# Shaping an antibody against YjbR

The target is the YjbR protein from Micrococcales, possibly a single domain of it. Its binding site combines a helix bearing a tryptophan with neighbouring strands and loops rich in acidic residues and arginines.

Target sequence: MTGEQRWRDVEDLLASLEGVRLHQDPRGRRWCVRGRLVARQIDEATLLVRATPERREALLSRWPTTFSVRPELEAHAKVLADVVEGDLDAVRSSLREAWELQRGDA

The binder is an antibody Fv with heavy and light chains, starting as: VH: EVQLVESGAEVKKPGSSVKVSCKASGYISRLASIHWVRQAPGQGLEWMGGIHLFFGLTYYAQKFQGRVTITADESTSTAYMELSSLRSEDTAVYYCARGTRRRLKLKFVWGQGTTVTVSS VL: QSALTQPASVSGSLGQSVTISCTGTSSDVGDVIYLSWYQQHPGKAPNLMIYETNRQSGVSNRFSGSKSGNTASLTISGLQAEDEADYYCSSYLLLLLIVFGGGTKLTVL

Co-folded model of the target and the binder:
């Protein structure tokens, strides 16, 4: 799949998640549910995705070329995901998990 | 390598408009952004706005909102910047630039610049 | 002002080192902000030198970038005459929004 096709796939997934809203402004694109961040576009290839610290460590361990974390994000429940060249199924799973996390299920 | 060639220098009267073109040679990914940056004589770089066709995004600096229009034609690999209601302080070199960012990598290629002189 | 503040000028002698600072505002705290450095010689388009701490292809290893908090620094070691130019820091606020610092004129003595 091309990078363009991979972005469309990810965007379609996010649009299919119940209650997810897309916000666009000069800071980029953000997908939120109930006003809480699910994912934010960082650049032309990268999503910042919400993840618990435990889940983030699992993602980094299993898919070390798909997921990364910058030092400034280590104290936050977030992970960077490579949409263009990463494992697309892993990226998609991380987005569904972020949505579950942020929708506030009990 | 991508090269950006801008249209030629322009001399304009106050109150008129100018439209600068920026043609890319070589392959252009639709995942690249296109920006317009100007520089008045002896002054610094000033971002005017940008467009990202694939993501459907166009943003303008607040200073230019309402006067600047940025468009692109994918079939000709050409971007355009139009600035209306020109004033003498709009005298500057206008650069187009093409950016692609990916994690810790940035490619940012500049056109040669287009001199626009606004004088009565 | 823009969100990025640079000194208007710096100078250094041949063979010495200089550091150019670039400080952002605290209003961008909590977002991922990518910083970059451009060199511009008179009459020419700017040239990207450093993105975050990574030198661009073809850029001498005499140029290095660092970042701490809201401050980025460009260090040029072993100053040469051709390093005399204007230097701009820039931040990318996500996809399209770019902010430039005011620029720093480097004079090589």
């Amino acid at each position: 799949m091309t990078g363009e096709q991979r972005w469309r796939d990810v965007e379609d997934l996010l649009a299919s998640l119940e209650g997810v809203r897309l916000h666009q402004d000069p800071r980029g694109r953000r997908w939120c549910v109930r006003g809480r961040l699910v994912a934010r576009q960082i650049d032309e290839a990268t999503l910042l995705v919400r993840a618990t610290p435990e889940r983030r460590e699992a993602l980094l361990s299993r898919w070390p070329t798909t997921f990364s974390v910058r030092p400034e994000l280590e104290a936050h429940a977030k992970v960077l995901a490579d949409v263009v060249e990463g494992d697309l199924d892993a990226v998609r799973s991380s987005l569904r998990e972020a949505w579950e996390l942020q929708r506030g299920d009990a | 390598e991508v090269q950006l060639v801008e249209s030629g220098a322009e001399v304009k009267k106050p109150g008129s408009s100018v439209k600068v073109s920026c043609k890319a040679s070589g392959y252009i990914s639709r995942l690249a952004s296109i920006h317009w940056v100007r520089q008045a004589p002896g002054q610094g770089l000033e971002w005017m706005g940008g467009i990202h066709l694939f993501f459907g995004l166009t943003y303008y600096a607040q200073k230019f909102q309402g006067r600047v229009t940025i468009t692109a034609d994918e079939s000709t690999s050409t971007a355009y910047m139009e600035l209306s209601s020109l004033r003498s302080e709009d005298t500057a070199v206008y650069y187009c630039a093409r950016g692609t960012r990916r994690r810790l990598k940035l490619k940012f290629v500049w056109g040669q610049g287009t001199t626009v002189t606004v004088s009565s | 002002q823009s969100a990025l503040t640079q000194p208007a000028s710096v100078s250094g002698s041949l063979g010495q080192s200089v550091t150019i600072s670039c400080t952002g505002t605290s209003s961008d705290v909590g977002d991922v902000i990518y910083l970059s450095w451009y060199q511009q010689h008179p009459g020419k388009a700017p040239n990207l030198m450093i993105y975050e701490t990574n030198r661009q292809s073809g850029v001498s290893n005499r140029f290095s970038g660092s970042k701490s908090g809201n401050t980025a620094s460009l260090t040029i070691s072993g100053l040469q005459a051709e390093d005399e130019a204007d230097y701009y820091c820039s931040s990318y606020l996500l996809l399209l929004l770019i902010v430039f610092g005011g620029g720093t004129k480097l004079t090589v003595l």

Numbering runs sequentially along each chain. All structures and outcomes here come from computation, and none has been checked by experiment. Each mutant is built on and compared with the current lead, and its edits carry forward only if it ranks better.

## The arginine-rich edge

Light G30 grazes target K78, light V32 rests against R70 and L73, and light E52 forms a salt bridge with R70. What happens with light G30I, V32I and E52Q?

Predicted binding is weaker. Light I30 grazes target R27, light I32 has no lasting contact, and light Q52 hydrogen-bonds to R70. Losing both packing and charge pairing around that arginine probably contributes.

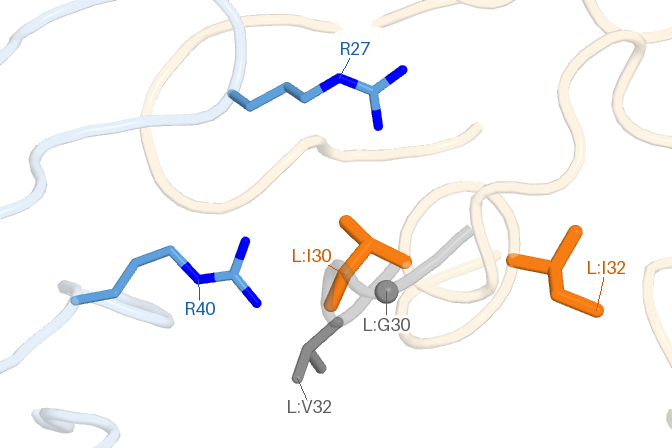
Light V32I and G30I near target R27 and R40, with the old binder overlaid on the new pose: old side chains gray, new ones orange, target residues blue. Here and below, any dashes link polar atoms that lie close in one sampled model; the text follows the consensus of the predictions, so the two can differ.

Heavy S33 brushes target E44, heavy Y59 lies against D25 and P26 and hydrogen-bonds to the D25 backbone, and light D31 pairs with R27 and R40. How do heavy S33F and Y59H fare with light D31F?

The mutant ranks worse. Heavy F33 still just brushes target E44, heavy H59 keeps only P26, and light F31 leans on R40. A phenyl ring cannot replace aspartate's salt bridges, which may explain part of the loss.

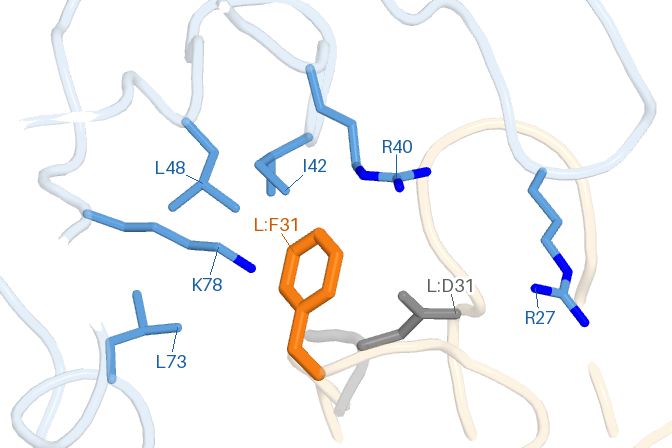
Light D31F among target R27, R40, I42, L48, L73 and K78.

## The tryptophan helix and its surroundings

Heavy L31 nestles against target G3, E4 and W7, heavy L57 meets Q24 and R29, and light S27 skims R27. What follows from heavy L31N and L57Q with light S27T?

Predicted affinity decreases sharply, and the binder cannot be placed reliably. Making both leucines polar plausibly undermines their packing.

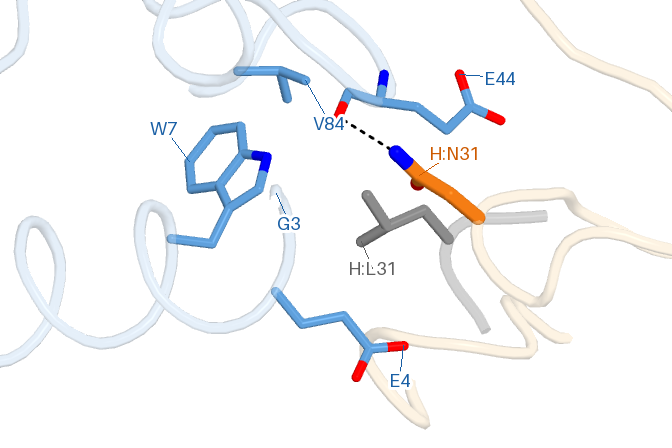
Heavy L31N with target G3, E4, W7, E44 and V84.

What if that same leucine on the helix changes through heavy L31I, alongside heavy I34N at a position without lasting target contact?

Predicted binding is stronger, and both edits enter the current lead. Heavy I31 touches target G3, E4 and E44, while heavy N34 stays off the target. Target E44 also gains hydrogen bonds from heavy H52 and the heavy R101 backbone. The loops may settle better around it, though neither edit can be credited alone.

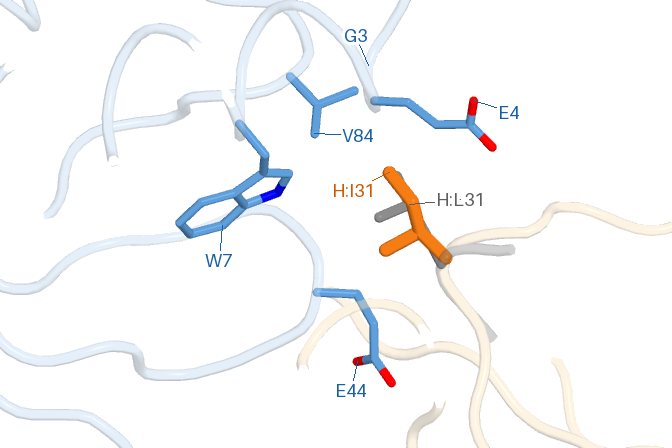
Heavy L31I beside target G3, E4, W7, E44 and V84.

Heavy F54 covers target E4, W7 and R8, heavy L57 meets Q24 and R29, and heavy R102 touches A45 and pairs with D82 and E85. What do heavy F54N, L57V and R102K do?

The predicted effect is strongly negative, with no dependable structure to inspect. Since lysine keeps the positive charge, reduced hydrophobic packing at the other positions is a reasonable suspect.

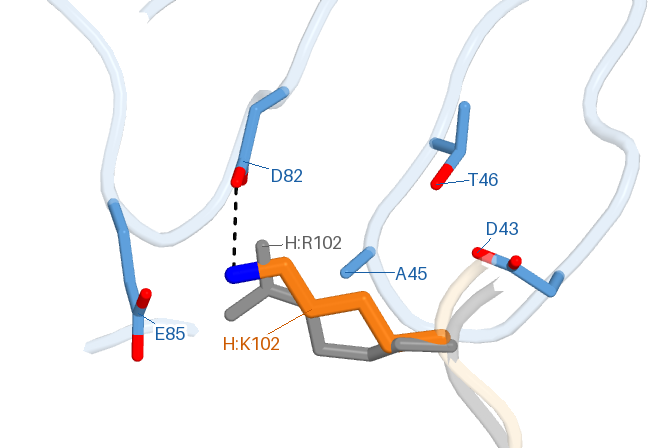
Heavy R102K with target D43, A45, T46, D82 and E85.

## Charged patches across the site

Heavy L57 sits on target Q24 and R29, and light L95 on the acidic D43 and E44. How does heavy L57T with light L95R compare?

It ranks far worse. Heavy T57 hardly reaches target Q24. Light R95 lies along target P26, R27 and G28, hydrogen-bonding to the R27 backbone, with its charge close to R27 and R40. Repulsion there may disturb the wider fit, as heavy F54 also loses target W7.

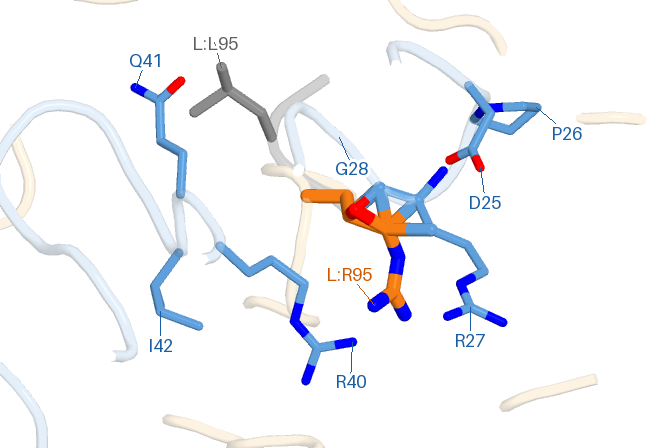
Light L95R near target D25, P26, R27, G28, R40, Q41 and I42.

Heavy R30 forms a salt bridge with target E4, and light V29 leans on R27. What comes of heavy R30H and light V29Y?

Predicted affinity is about the same, so the current lead stays. Both new rings pack against the same partners. The salt bridge disappears, suggesting that it matters little.

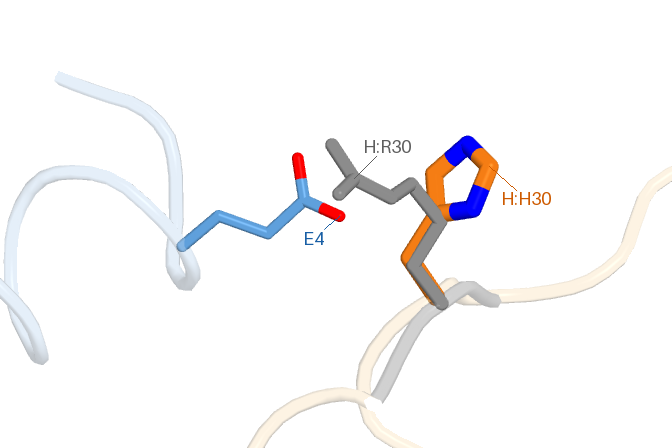
Heavy R30H beside target E4.

Heavy H52 hydrogen-bonds to target E44, the heavy R103 backbone bonds to D43, and light G30 grazes R40. Where do heavy H52K and R103W with light G30V lead?

Predicted binding is much weaker. Heavy K52 gains a salt bridge to target E44, heavy W103 rests on S68, and light V30 makes no steady contact. The backbone bond to target D43 and the backbone-to-backbone bond between heavy R101 and E44 vanish, perhaps outweighing the new charge pair.

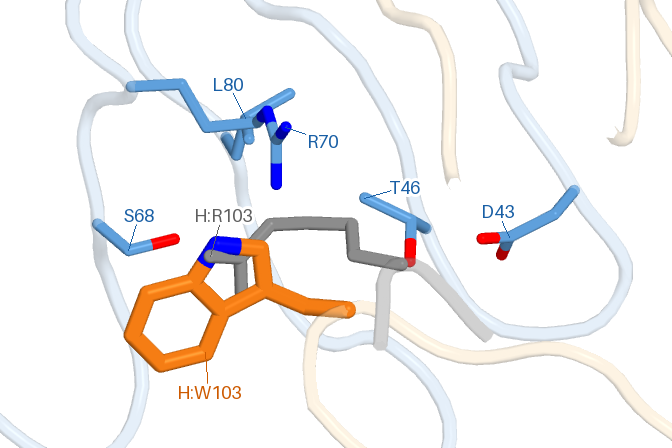
Heavy R103W among target D43, T46, S68, R70 and L80.

Heavy A32 skims target E44, heavy Y59 holds D25 and P26, and heavy R101 bonds to E44 through its backbone. What about heavy A32D, Y59L and R101A?

The predicted effect is roughly neutral, and the edits are not kept. Heavy D32 sits off the target and heavy L59 only brushes P26. Heavy A101 retains a backbone bond to target E44, which needs no long side chain and may explain the tolerance.

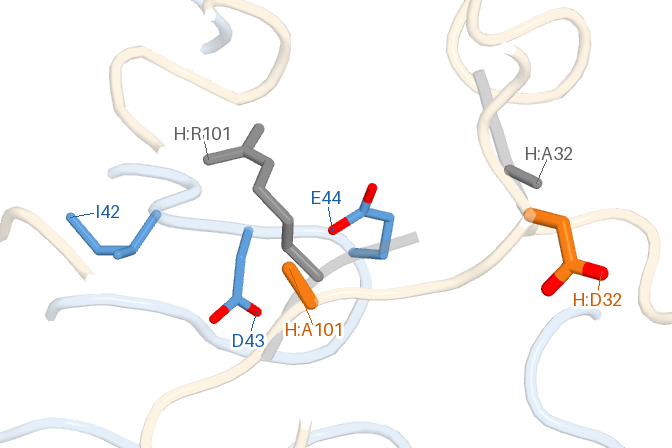
Heavy R101A and A32D near target I42, D43 and E44.

## The surface between target W7 and E44

With heavy F54 covering target E4, W7 and R8, and light V29 against R27, what is the effect of heavy F54D and light V29D?

There is a large decrease in predicted affinity. Light D29 pairs with target R27, but heavy D54 gives up the ring's packing and puts negative charge beside E4, probably the greater cost.

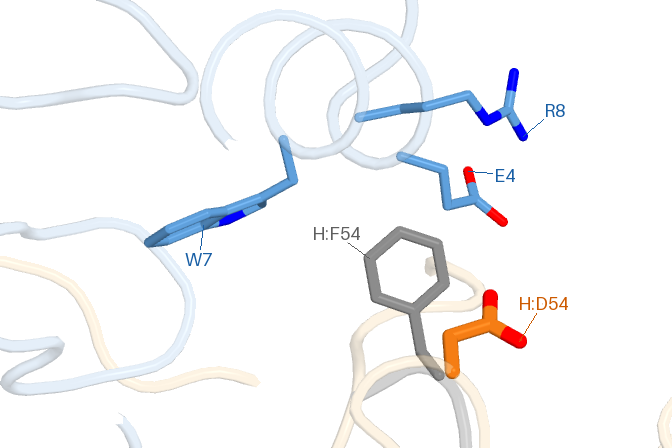
Heavy F54D beside target E4, W7 and R8.

Heavy F55 fits among target W7, R29, Q41 and E44, heavy L104 grazes R70, and light Y34 grazes I42 and R70. How do heavy F55L and L104I with light Y34F rank?

They rank far worse, and no trustworthy pose emerges. Each edit looks conservative, but leucine may be unable to fill the space of a flat aromatic ring.

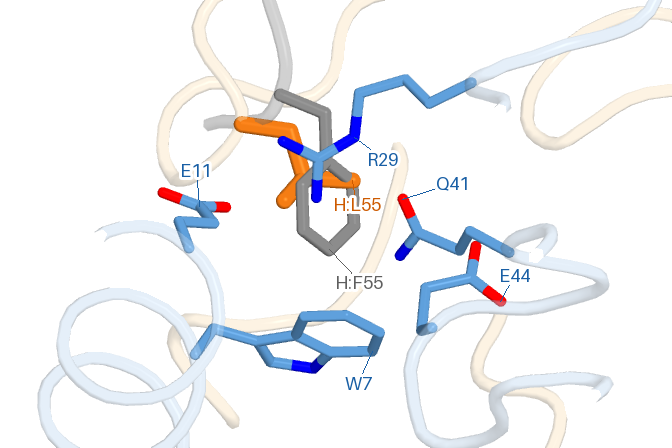
Heavy F55L with target W7, E11, R29, Q41 and E44.

Heavy I31 touches target G3, E4 and E44, heavy H52 hydrogen-bonds to E44, and light L94 rests on R27. What results from heavy I31L and H52S with light L94G?

Predicted affinity increases, and this mutant becomes the current lead. Heavy L31 regains target W7, heavy S52 has no lasting contact, and light G94 skims R27 and I42. Heavy S33 now bonds to target E44, light V32 packs against I42, and the light I33 backbone bonds to R70. Smaller side chains may let their neighbours settle closer, although heavy R30 loses its salt bridge and heavy R101 its backbone-to-backbone bond.

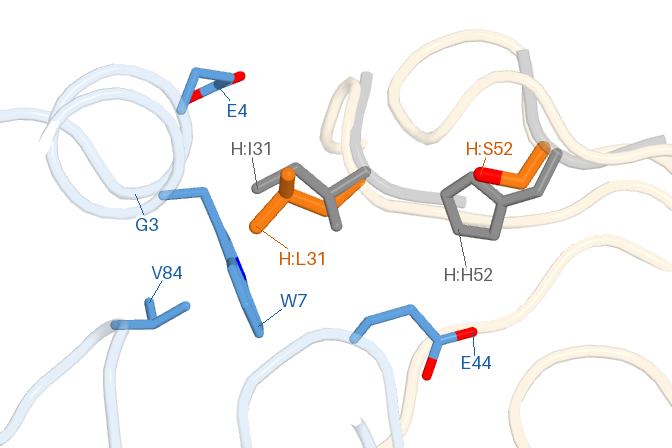
Heavy I31L and H52S near target G3, E4, W7, E44 and V84.

Heavy L31, F54 and F55 now all converge on target W7. What do heavy L31F, F54Y and F55Y bring?

Predicted binding is far weaker, and the binder's placement is uncertain. The added ring and hydroxyls may crowd a closely fitted cluster.

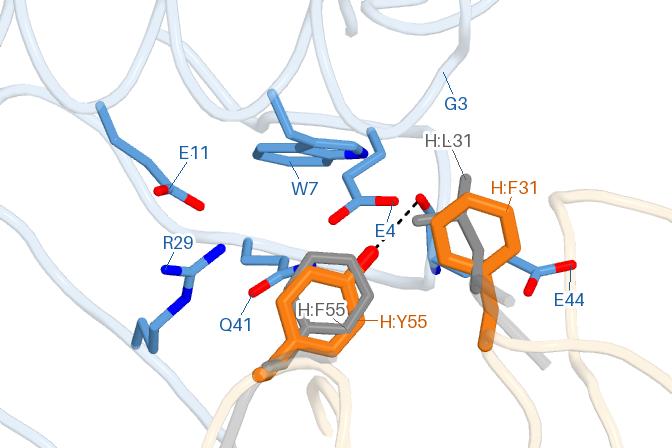
Heavy F55Y and L31F with target G3, E4, W7, E11, R29, Q41 and E44.

Heavy F54 spans target E4, W7 and R8, while heavy G99 brushes E44. How do heavy F54L and G99N fare?

The predicted effect is negative. Heavy N99 still only brushes target E44, heavy L54 keeps just E4, and heavy L31 trades E4 and W7 for V84. As with asparagine and aspartate here, the missing ring is a likely cause.

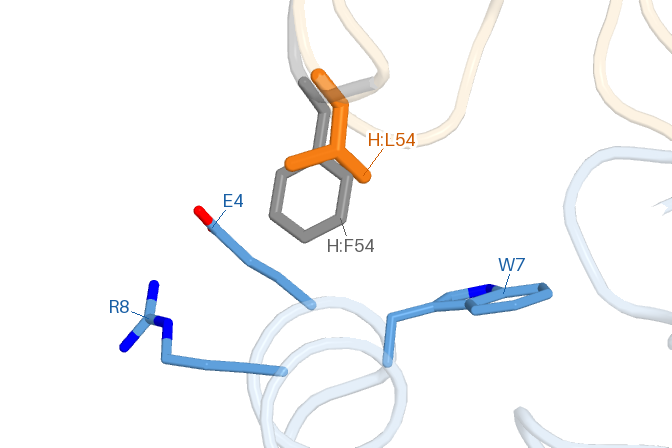
Heavy F54L beside target E4, W7 and R8.

Heavy F55 contacts target W7, R29, Q41 and E44, and the light I33 backbone bonds to R70. What happens with heavy F55W and light I33L?

This mutant ranks worse. Heavy W55 keeps those contacts and adds a hydrogen bond to target E11, but light L33 scarcely reaches R70 and light V32 loses I42. The cost may lie in the light chain, leaving tryptophan's own effect unresolved.

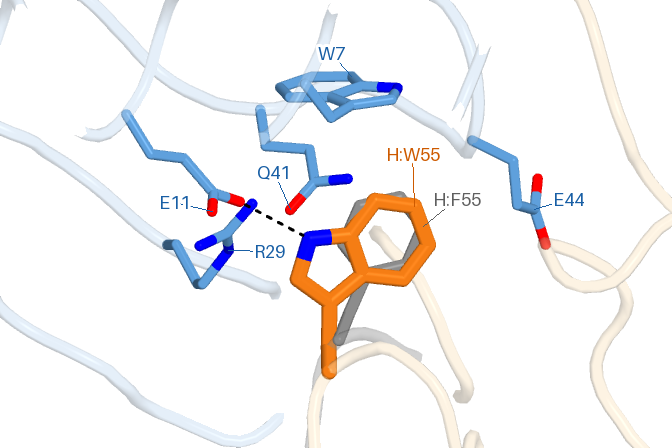
Heavy F55W among target W7, E11, R29, Q41 and E44.

## The whole interface

The best design carries heavy I34N, heavy H52S and light L94G, with heavy position 31 back at leucine. It ranks far better than the start, and its interface is predicted with confidence.

Final sequence: VH: EVQLVESGAEVKKPGSSVKVSCKASGYISRLASNHWVRQAPGQGLEWMGGISLFFGLTYYAQKFQGRVTITADESTSTAYMELSSLRSEDTAVYYCARGTRRRLKLKFVWGQGTTVTVSS VL: QSALTQPASVSGSLGQSVTISCTGTSSDVGDVIYLSWYQQHPGKAPNLMIYETNRQSGVSNRFSGSKSGNTASLTISGLQAEDEADYYCSSYLGLLLIVFGGGTKLTVL

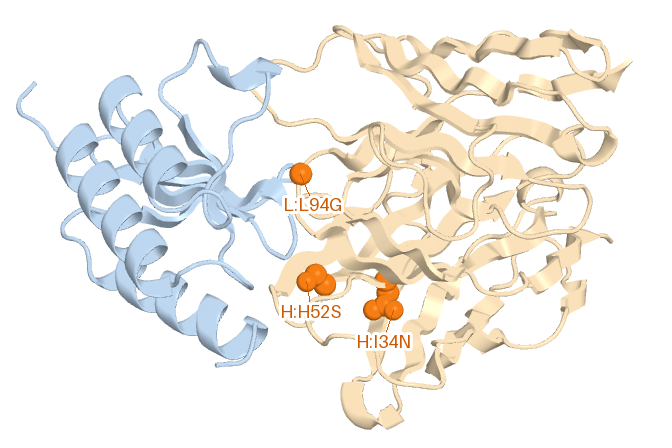
The final complex, with the target pale blue, the binder pale orange and side chains that differ from the start as orange spheres.

The predictions favor a hydrophobic cluster around target W7, with an aliphatic residue at heavy 31 and phenylalanines at heavy 54 and 55, supported by leucines at heavy 57 and light 95. They favor acidic light D28, D31 and E52 facing target R27, R40 and R70, and basic heavy R102 facing E85. Small residues at heavy 52 and light 94 appear to suit the fit, along with hydrogen bonds to target E44 from heavy S33 and the heavy R101 backbone. The side chains at heavy 30, 59 and 101 seem more forgiving.

Because the edits came in groups, the cautions are inferences: avoid making the W7 cluster polar, removing its rings or enlarging it throughout, and avoid positive charge at light 95. A new salt bridge is unlikely to repay lost packing or backbone hydrogen bonds on this surface.